# Side-chain replacements in a minibinder against a CMP/dCMP-type deaminase

The target was a CMP/dCMP-type deaminase domain-containing protein from Betaproteobacteria.

Target sequence: MNRRSALICLCSIGLAGLSRGVSAKTNLSSIPIKQHEIAMRAAIGMGSQNASYPFGAVITNASSGTILAKGFNQTFQNPVLHGEMVCINNYVSQEGNKNWGDCVLYTTGEPCPMCMSALIWAGIGGVVYGSSAKSIKQAGIDIFTFSAKDMNQGNSFSQTQLLGGVLEPECNALFINRKRS

Starting minibinder sequence: DELIFAAQEVEALSDLLRVLIRALVRHPGSPDGREFARLARKTARELVEAEGELEEAFERFVRENGLD

A model of the two together, with the target as the first chain:
């Protein structure tokens, strides 16, 4: 009786697979600050394409920092096309609906509840922003009082991490200098 | 990939510098103008470094692919 072949296939191979399957989620604190800053500069470049609403975003691979998708605010076409939403749509078009847990979205401004909830639903590994909602409001842009942190505290179904303040002075300069009309 | 990323960093720093210079020119005599000048100076120095890194990445790519 070759009980070892049946049991070993179920137990031994399964244990090796379980070990590999339990690891590997994005940890924003383990990403070097230089990698965060490089990605945020790319988000700033995207945001500069909309002088009135300089919200820009990129999605990167968390391990390498490779930029996989970009977006900027296009609410002049569709009111829900925030920079983050455009970036999500472009990511899916280019990469497919996969690997979200290995990705970080960088955005020039703290994501609103719509965008933060979309990112949580996607199961993105991390969300990094520059300017706070308070700074955005001081630049004359309407904001929700429900913060990105509040939104993520209600998250019971993904491991999305949140980090603010990356290149915050530079992102603030985008919003302070925006075109108001 | 190294070469493309180096080029993307130069592009991003150039875009940021343009934003900061425009902001500085609009607000030269204010507390905001002082901050824009500080950020622009920092960004200009980082751009020089990034351009050097791009040149090095370019030369490595050329050597590795027999284009020299």

All structures and binding effects described here were inferred by computation, not observed in experiments.

## The second helix opposite target P169 and E170

According to the structural model, the first mutant, L39M, left binding essentially unaffected. L39, on the binder's second helix, lay against target P169 and E170, and methionine kept both contacts, as suits a flexible, nonpolar residue of similar size. Binder F36 lost touch with target I176 and binder K42 lost its salt bridge to target E170, at no evident net cost. The starting design was retained.

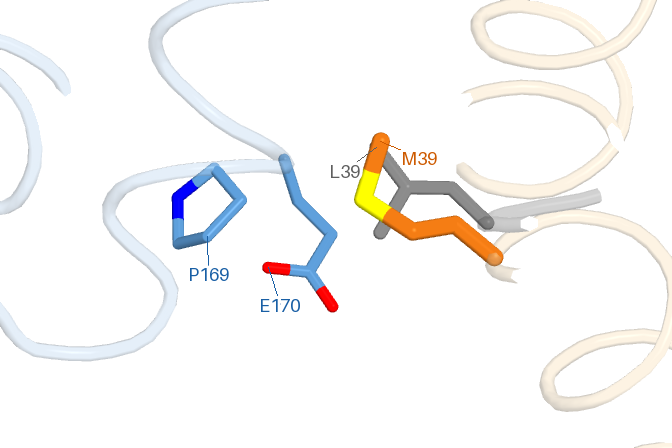
L39M beside target P169 and E170, with the old side chain in gray, the new one in orange and target residues in blue. These views use one predicted model apiece and draw its polar contacts as dashes; the text counts only contacts that most of the models share.

The effect of L39F was predicted to be unfavorable for binding. The mutant could not be placed reliably on the target, so its contacts were unknown. Phenylalanine is hydrophobic like leucine and methionine, but its rigid ring may have fitted poorly against target P169 and E170. Leucine was kept.

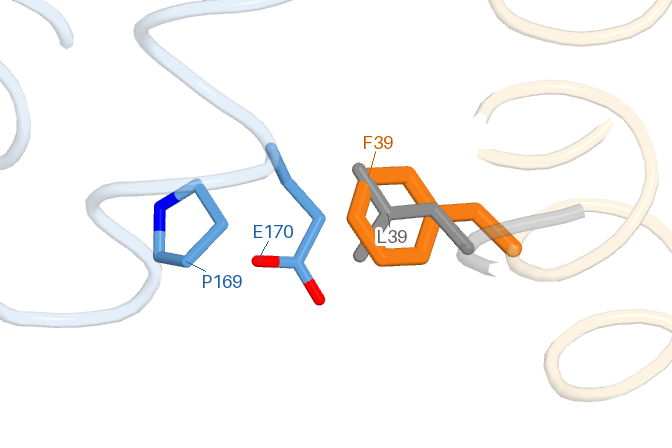
L39F with target P169 and E170.

For E35D with L39V, computed affinity declined from the best design so far. Binder E35, one helical turn from L39, had only grazed target P169, and the mutant had no dependable bound arrangement. Both replacements shortened a side chain and are less favorable in helices. Lost reach or a less stable helix could therefore have been responsible, and the pair was discarded.

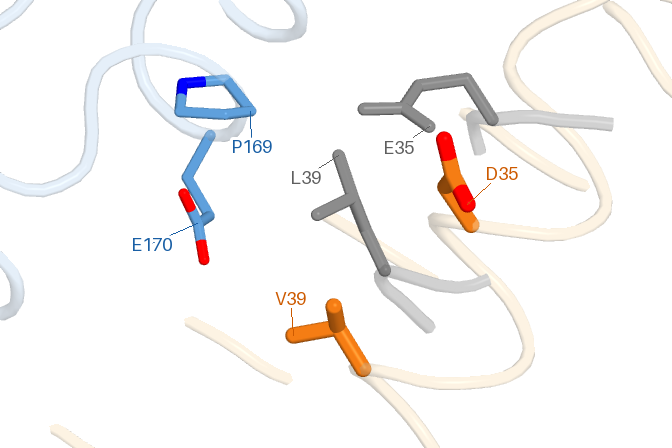
L39V and E35D with target P169 and E170.

## The contacts around target N177 and the binder's loop

F36H probably bound about as well as the best design so far, by prediction. On the second helix, F36 had rested against target A173 and I176, whereas the smaller, more polar histidine only brushed A173 and N177. Binder R26 also lost its hydrogen bond to the N177 backbone. Close hydrophobic packing here seemed dispensable, but the replacement offered no advantage and was dropped.

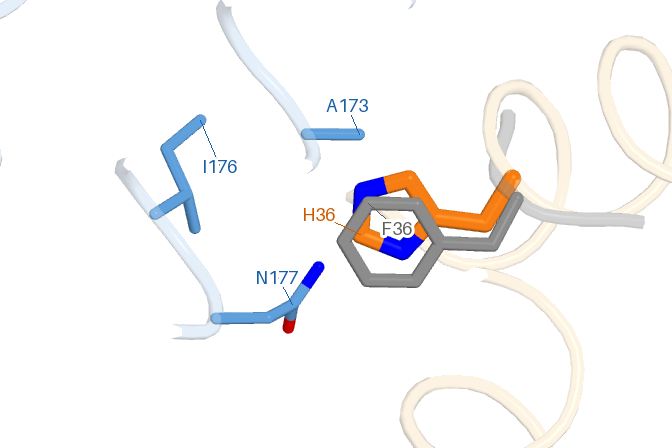
F36H with target A173, I176 and N177.

In the model, R26K made no appreciable difference to binding. R26, near the end of the first helix, had formed hydrogen bonds with target N177, including its backbone. Lysine kept the positive charge but, with fewer hydrogen-bond donors, made only slight contact. These bonds may have contributed little because they competed with water. Arginine remained.

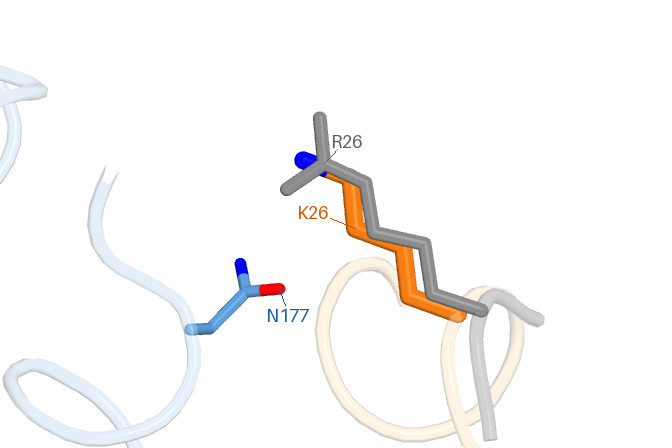
R26K with target N177.

P28A had a favorable predicted effect on binding. Position 28 lay in the loop between the first two helices, and neither proline nor alanine touched the target consistently, so contacts did not explain the gain. Releasing proline's backbone constraint may have let the helices settle more favorably. This mutant became the best design so far.

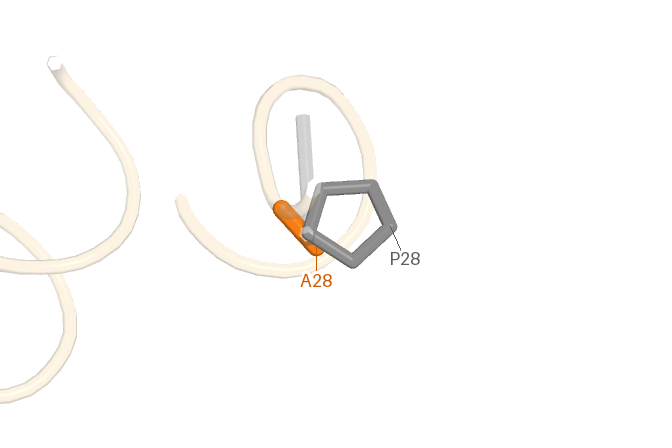
P28A, with no target residue near enough to be drawn.

## The two helices along the target surface

With A12R and F36R together, predicted affinity fell far below that of the best design so far. A12, on the first helix, had sat against target R41, and F36 against target A173 and I176. No reliable complex emerged. Arginine at 12 plausibly brought crowding and like-charge repulsion, while arginine at 36 put a charge against nonpolar side chains. Their shares of the loss could not be separated, and neither was kept.

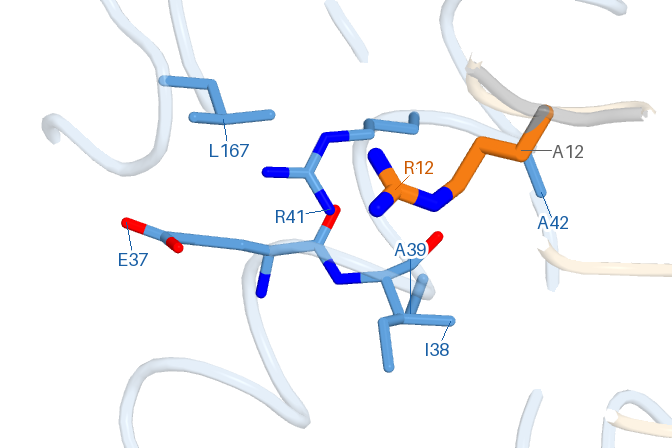
A12R, laid onto the earlier design's pose, with nearby target residues including I38, R41 and A42.

R22K was computed to be practically indistinguishable from the best design so far. Arginine and lysine at this first-helix position both made only glancing contact with target N177. An exchange that conserved charge at the edge of the interface had little to disturb, and it was not adopted at this stage.

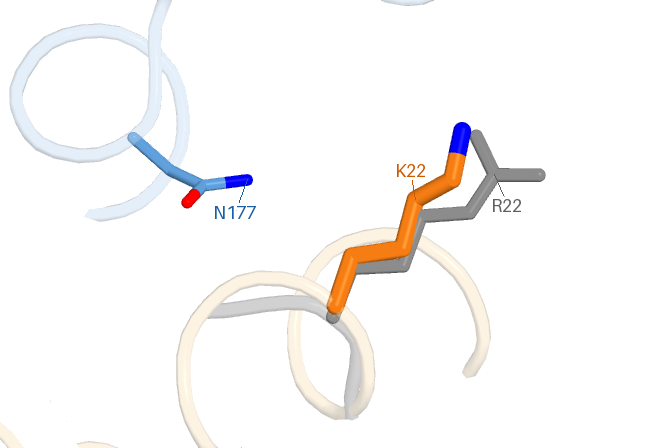
R22K with target N177.

According to the model, L39K greatly decreased binding. Lysine might in principle have paired with target E170, but the mutant's position on the target was too uncertain to assign contacts. The site against P169 and E170 apparently favored a nonpolar group, and a charge there may have been costly to strip of water. Leucine again stayed.

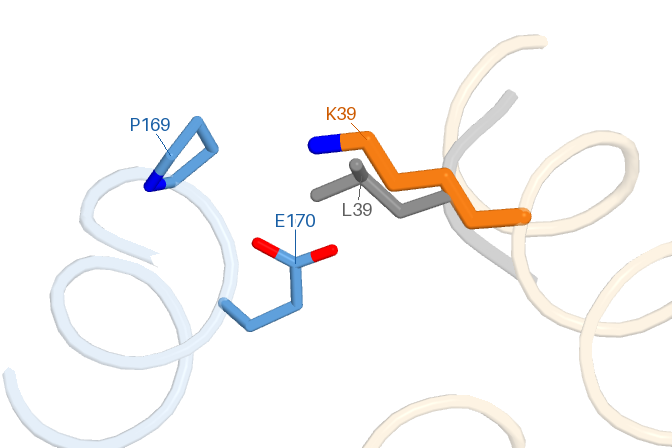
L39K with target P169 and E170.

The predicted effect of E9R with R18Y was strongly unfavorable. On the first helix, E9 had leaned against target I38, while R18 had no consistent partner on the target. The mutant gave no trustworthy binding geometry. Reversing the charge at 9, near the positive target residues K34 and R41, was a plausible cause, although the tyrosine could not be excluded. Both replacements were rejected.

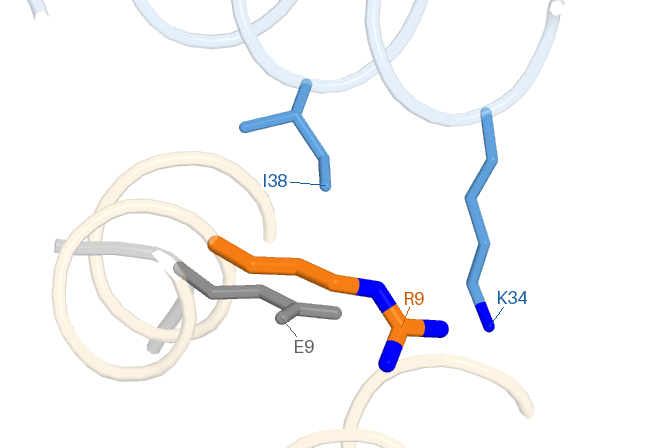
E9R with target K34 and I38.

H27Q brought a decline in computed affinity from the best design so far. At the end of the first helix, H27 had lightly touched target I176 and N177. Glutamine retained only the weak N177 contact, and binder F36 also lost its contact with I176. The histidine ring may have helped organize this corner of the interface, and it was retained.

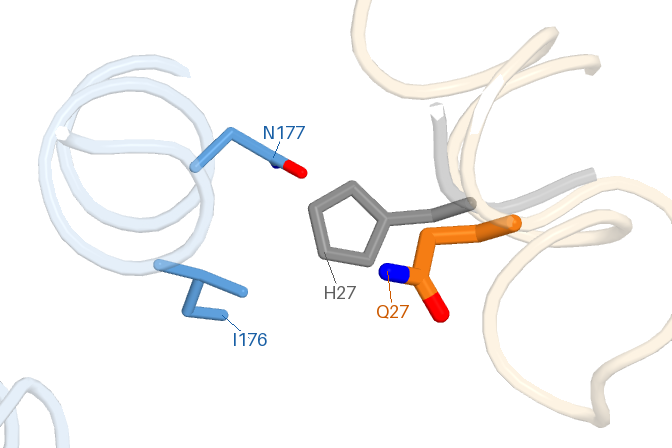
H27Q with target I176 and N177.

R22K combined with L54F was predicted to bind more tightly than the best design so far. K22 still only skimmed target N177, and neither leucine nor phenylalanine at 54, on the second helix, contacted the target consistently. Binder R26, however, gained a hydrogen bond and packing with N177. Since R22K alone had been neutral, the gain pointed to L54F, by itself or with the lysine, perhaps through altered packing within the binder. Both replacements were carried forward.

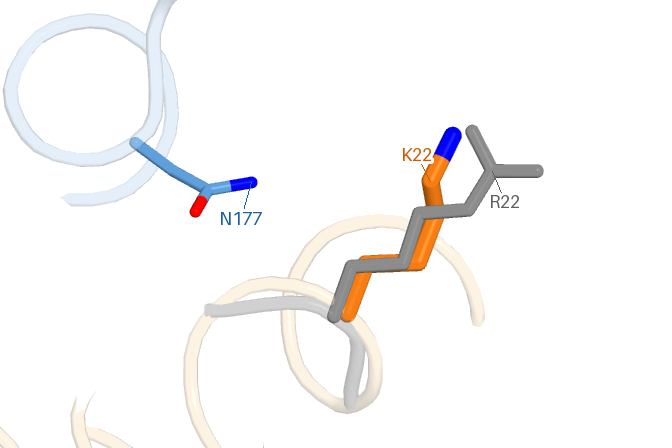
R22K, from the mutant also carrying L54F, with target N177.

## The surface around target R41

In the structural model, L16Q sharply reduced binding. L16, in the middle of the first helix, had nestled among target R41, I44 and E170, linking two target helices. With glutamine, no convincing bound structure was obtained. Leucine could cover both I44 and the aliphatic stems of the charged residues, whereas a polar amide probably suited that sheltered surface poorly. The replacement was discarded.

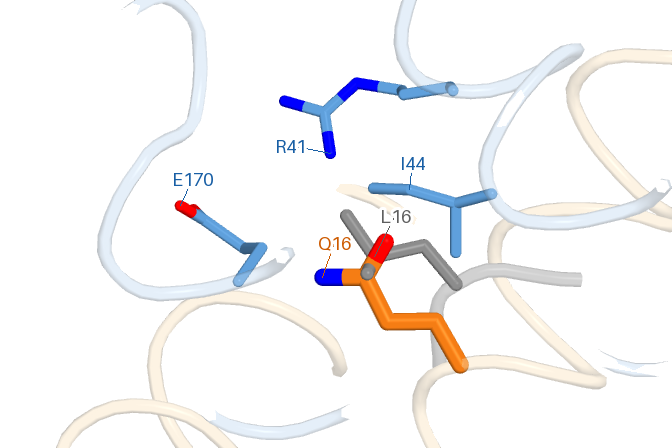
L16Q with target R41, I44 and E170.

E9D with R26L was predicted to be highly unfavorable for binding. The shorter D9 formed a salt bridge with target R41 but gave up glutamate's packing against I38. L26 could not reproduce arginine's hydrogen bonds to target N177, and binder F36 lost contact with target I176. The earlier tolerance of R26K cast some suspicion on E9D, although lysine was a milder change than leucine. The new salt bridge did not rescue the pair, and neither replacement was kept.

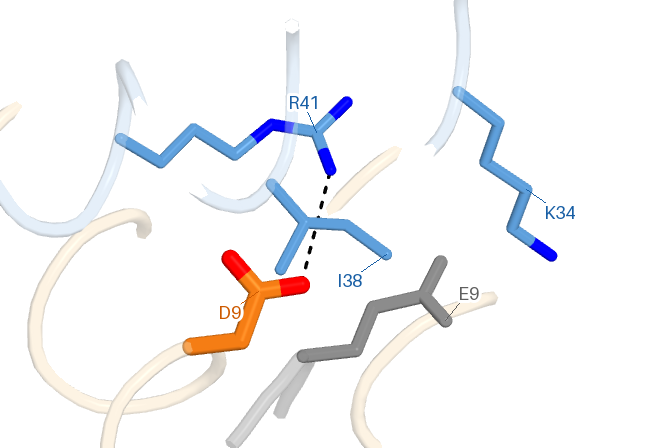
E9D with target K34, I38 and R41.

For E35D with E46D, modelled affinity dropped below that of the best design so far. Both second-helix positions stayed acidic but fell out of regular contact: 35 lost its slight touch on target P169, and 46 its salt bridge with target R41. Aspartate was probably too short to reach. However, E35D had also appeared in an earlier unfavorable pair, so the loss could not be assigned to the salt bridge alone. Both glutamates were kept.

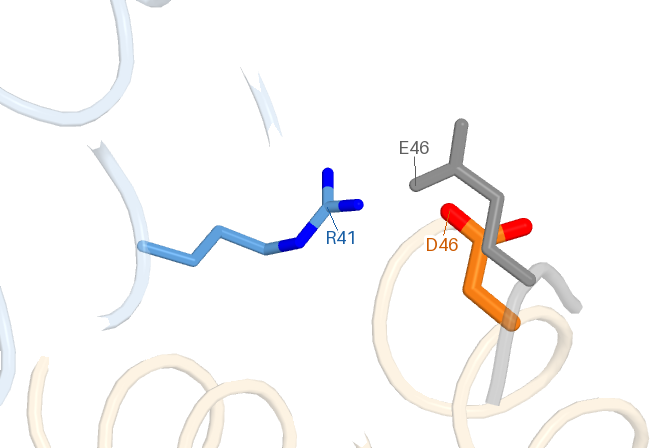
E46D with target R41.

L13T with S30T was predicted to bind much more tightly than the best design so far. On the first helix, L13 had simply lain against target R41, whereas threonine formed a hydrogen bond with it. Loop position 30 had no persistent target contact before or after. Binder Q8 gained packing against target I67 and a hydrogen bond to its backbone, and binder A12 reached target A42, although R26 lost its packing on N177. A smaller, polar residue at 13 may have let the helix seat more closely, but the replacements were not tested separately. Both were carried forward.

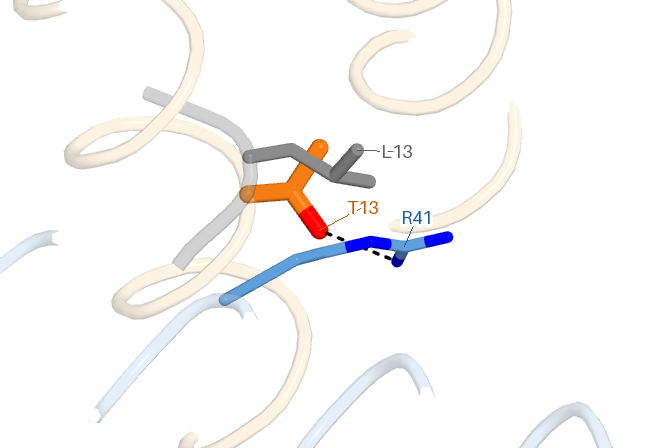
L13T with target R41.

## The two ends of the interface and the first helix

According to the model, R26S with E53L left binding about the same. S26 gave up the hydrogen bonds to target N177, and L53, on the second helix, lost glutamate's salt bridge with target K34. Each kept only a faint contact with its former partner, while binder L20 gained packing against target E170. Either these outlying polar interactions mattered little or the new packing offset their loss. The pair was not adopted.

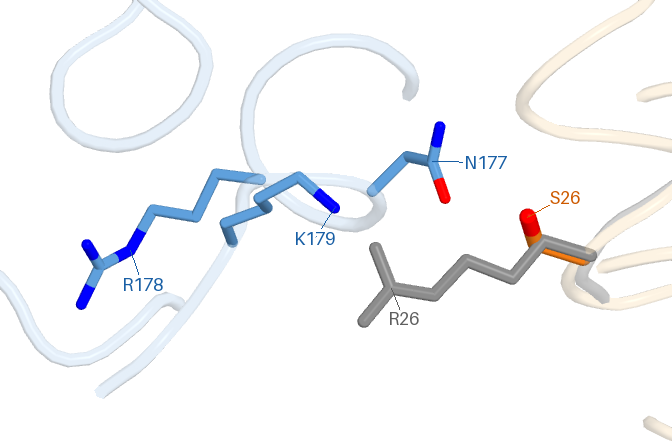
R26S with target N177, R178 and K179.

T13L with R18K had a strongly unfavorable predicted effect. Restoring leucine exchanged the hydrogen bond to target R41 for simple packing, while position 18 remained without a regular target partner. Binder Q8 lost both its interactions with target I67, and binder F5 lost contact with target G65. Because T30 was still present, this reversal supported threonine at 13 as the main source of the earlier gain, although R18K was not ruled out. T13 and R18 were retained.

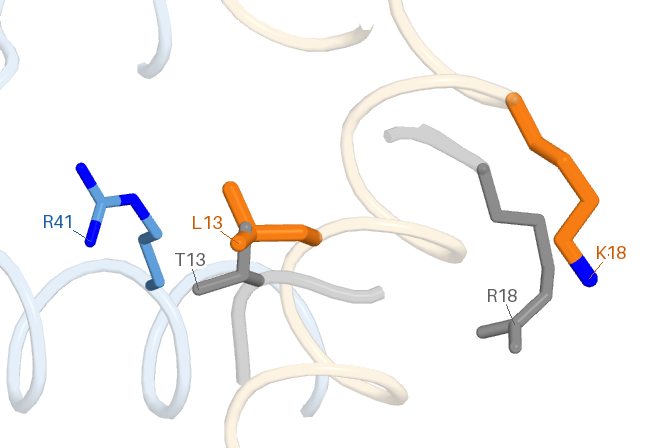
T13L and R18K with target R41.

## The complete interface

The best design overall carried L13T, R22K, P28A, S30T and L54F. Its complex was modelled with confidence, and it was predicted to bind far better than the starting design.

Final sequence: DELIFAAQEVEATSDLLRVLIKALVRHAGTPDGREFARLARKTARELVEAEGEFEEAFERFVRENGLD

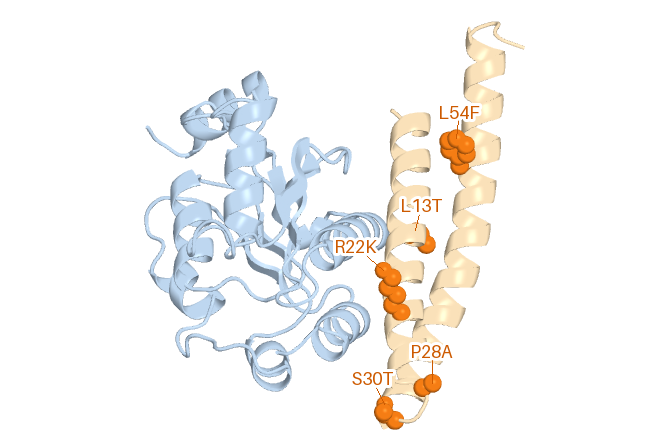
The whole final complex, with the target in pale blue, the binder in pale orange and side chains that differ from the start as orange spheres.

The predictions favored a binder that surrounded target R41 with complementary side chains: a small alanine at 12, a hydrogen-bonding threonine at 13, and glutamates at 9 and 46 long enough to reach their partners. E9 also engaged target K34 and I38, while binder Q8 hydrogen-bonded to the backbone of target G65 and I67. Mutants with arginine at 9 or 12, or aspartate at 9, 35 or 46, fared worse, though each carried a second replacement.

The clearest preferences were for leucine at binder 16, against target R41, I44 and E170, and for leucine or methionine at 39, against target P169 and E170. The predictions argued against glutamine at 16 and against a charge or aromatic ring at 39.

Near target I176 and N177, histidine was preferred to glutamine at binder 27, whereas positions 22, 26 and 36 tolerated some variation. Away from direct contact, the predictions favored alanine over proline at 28 and, alongside K22, phenylalanine at 54, suggesting that the binder's own shape helped determine how well it met this target.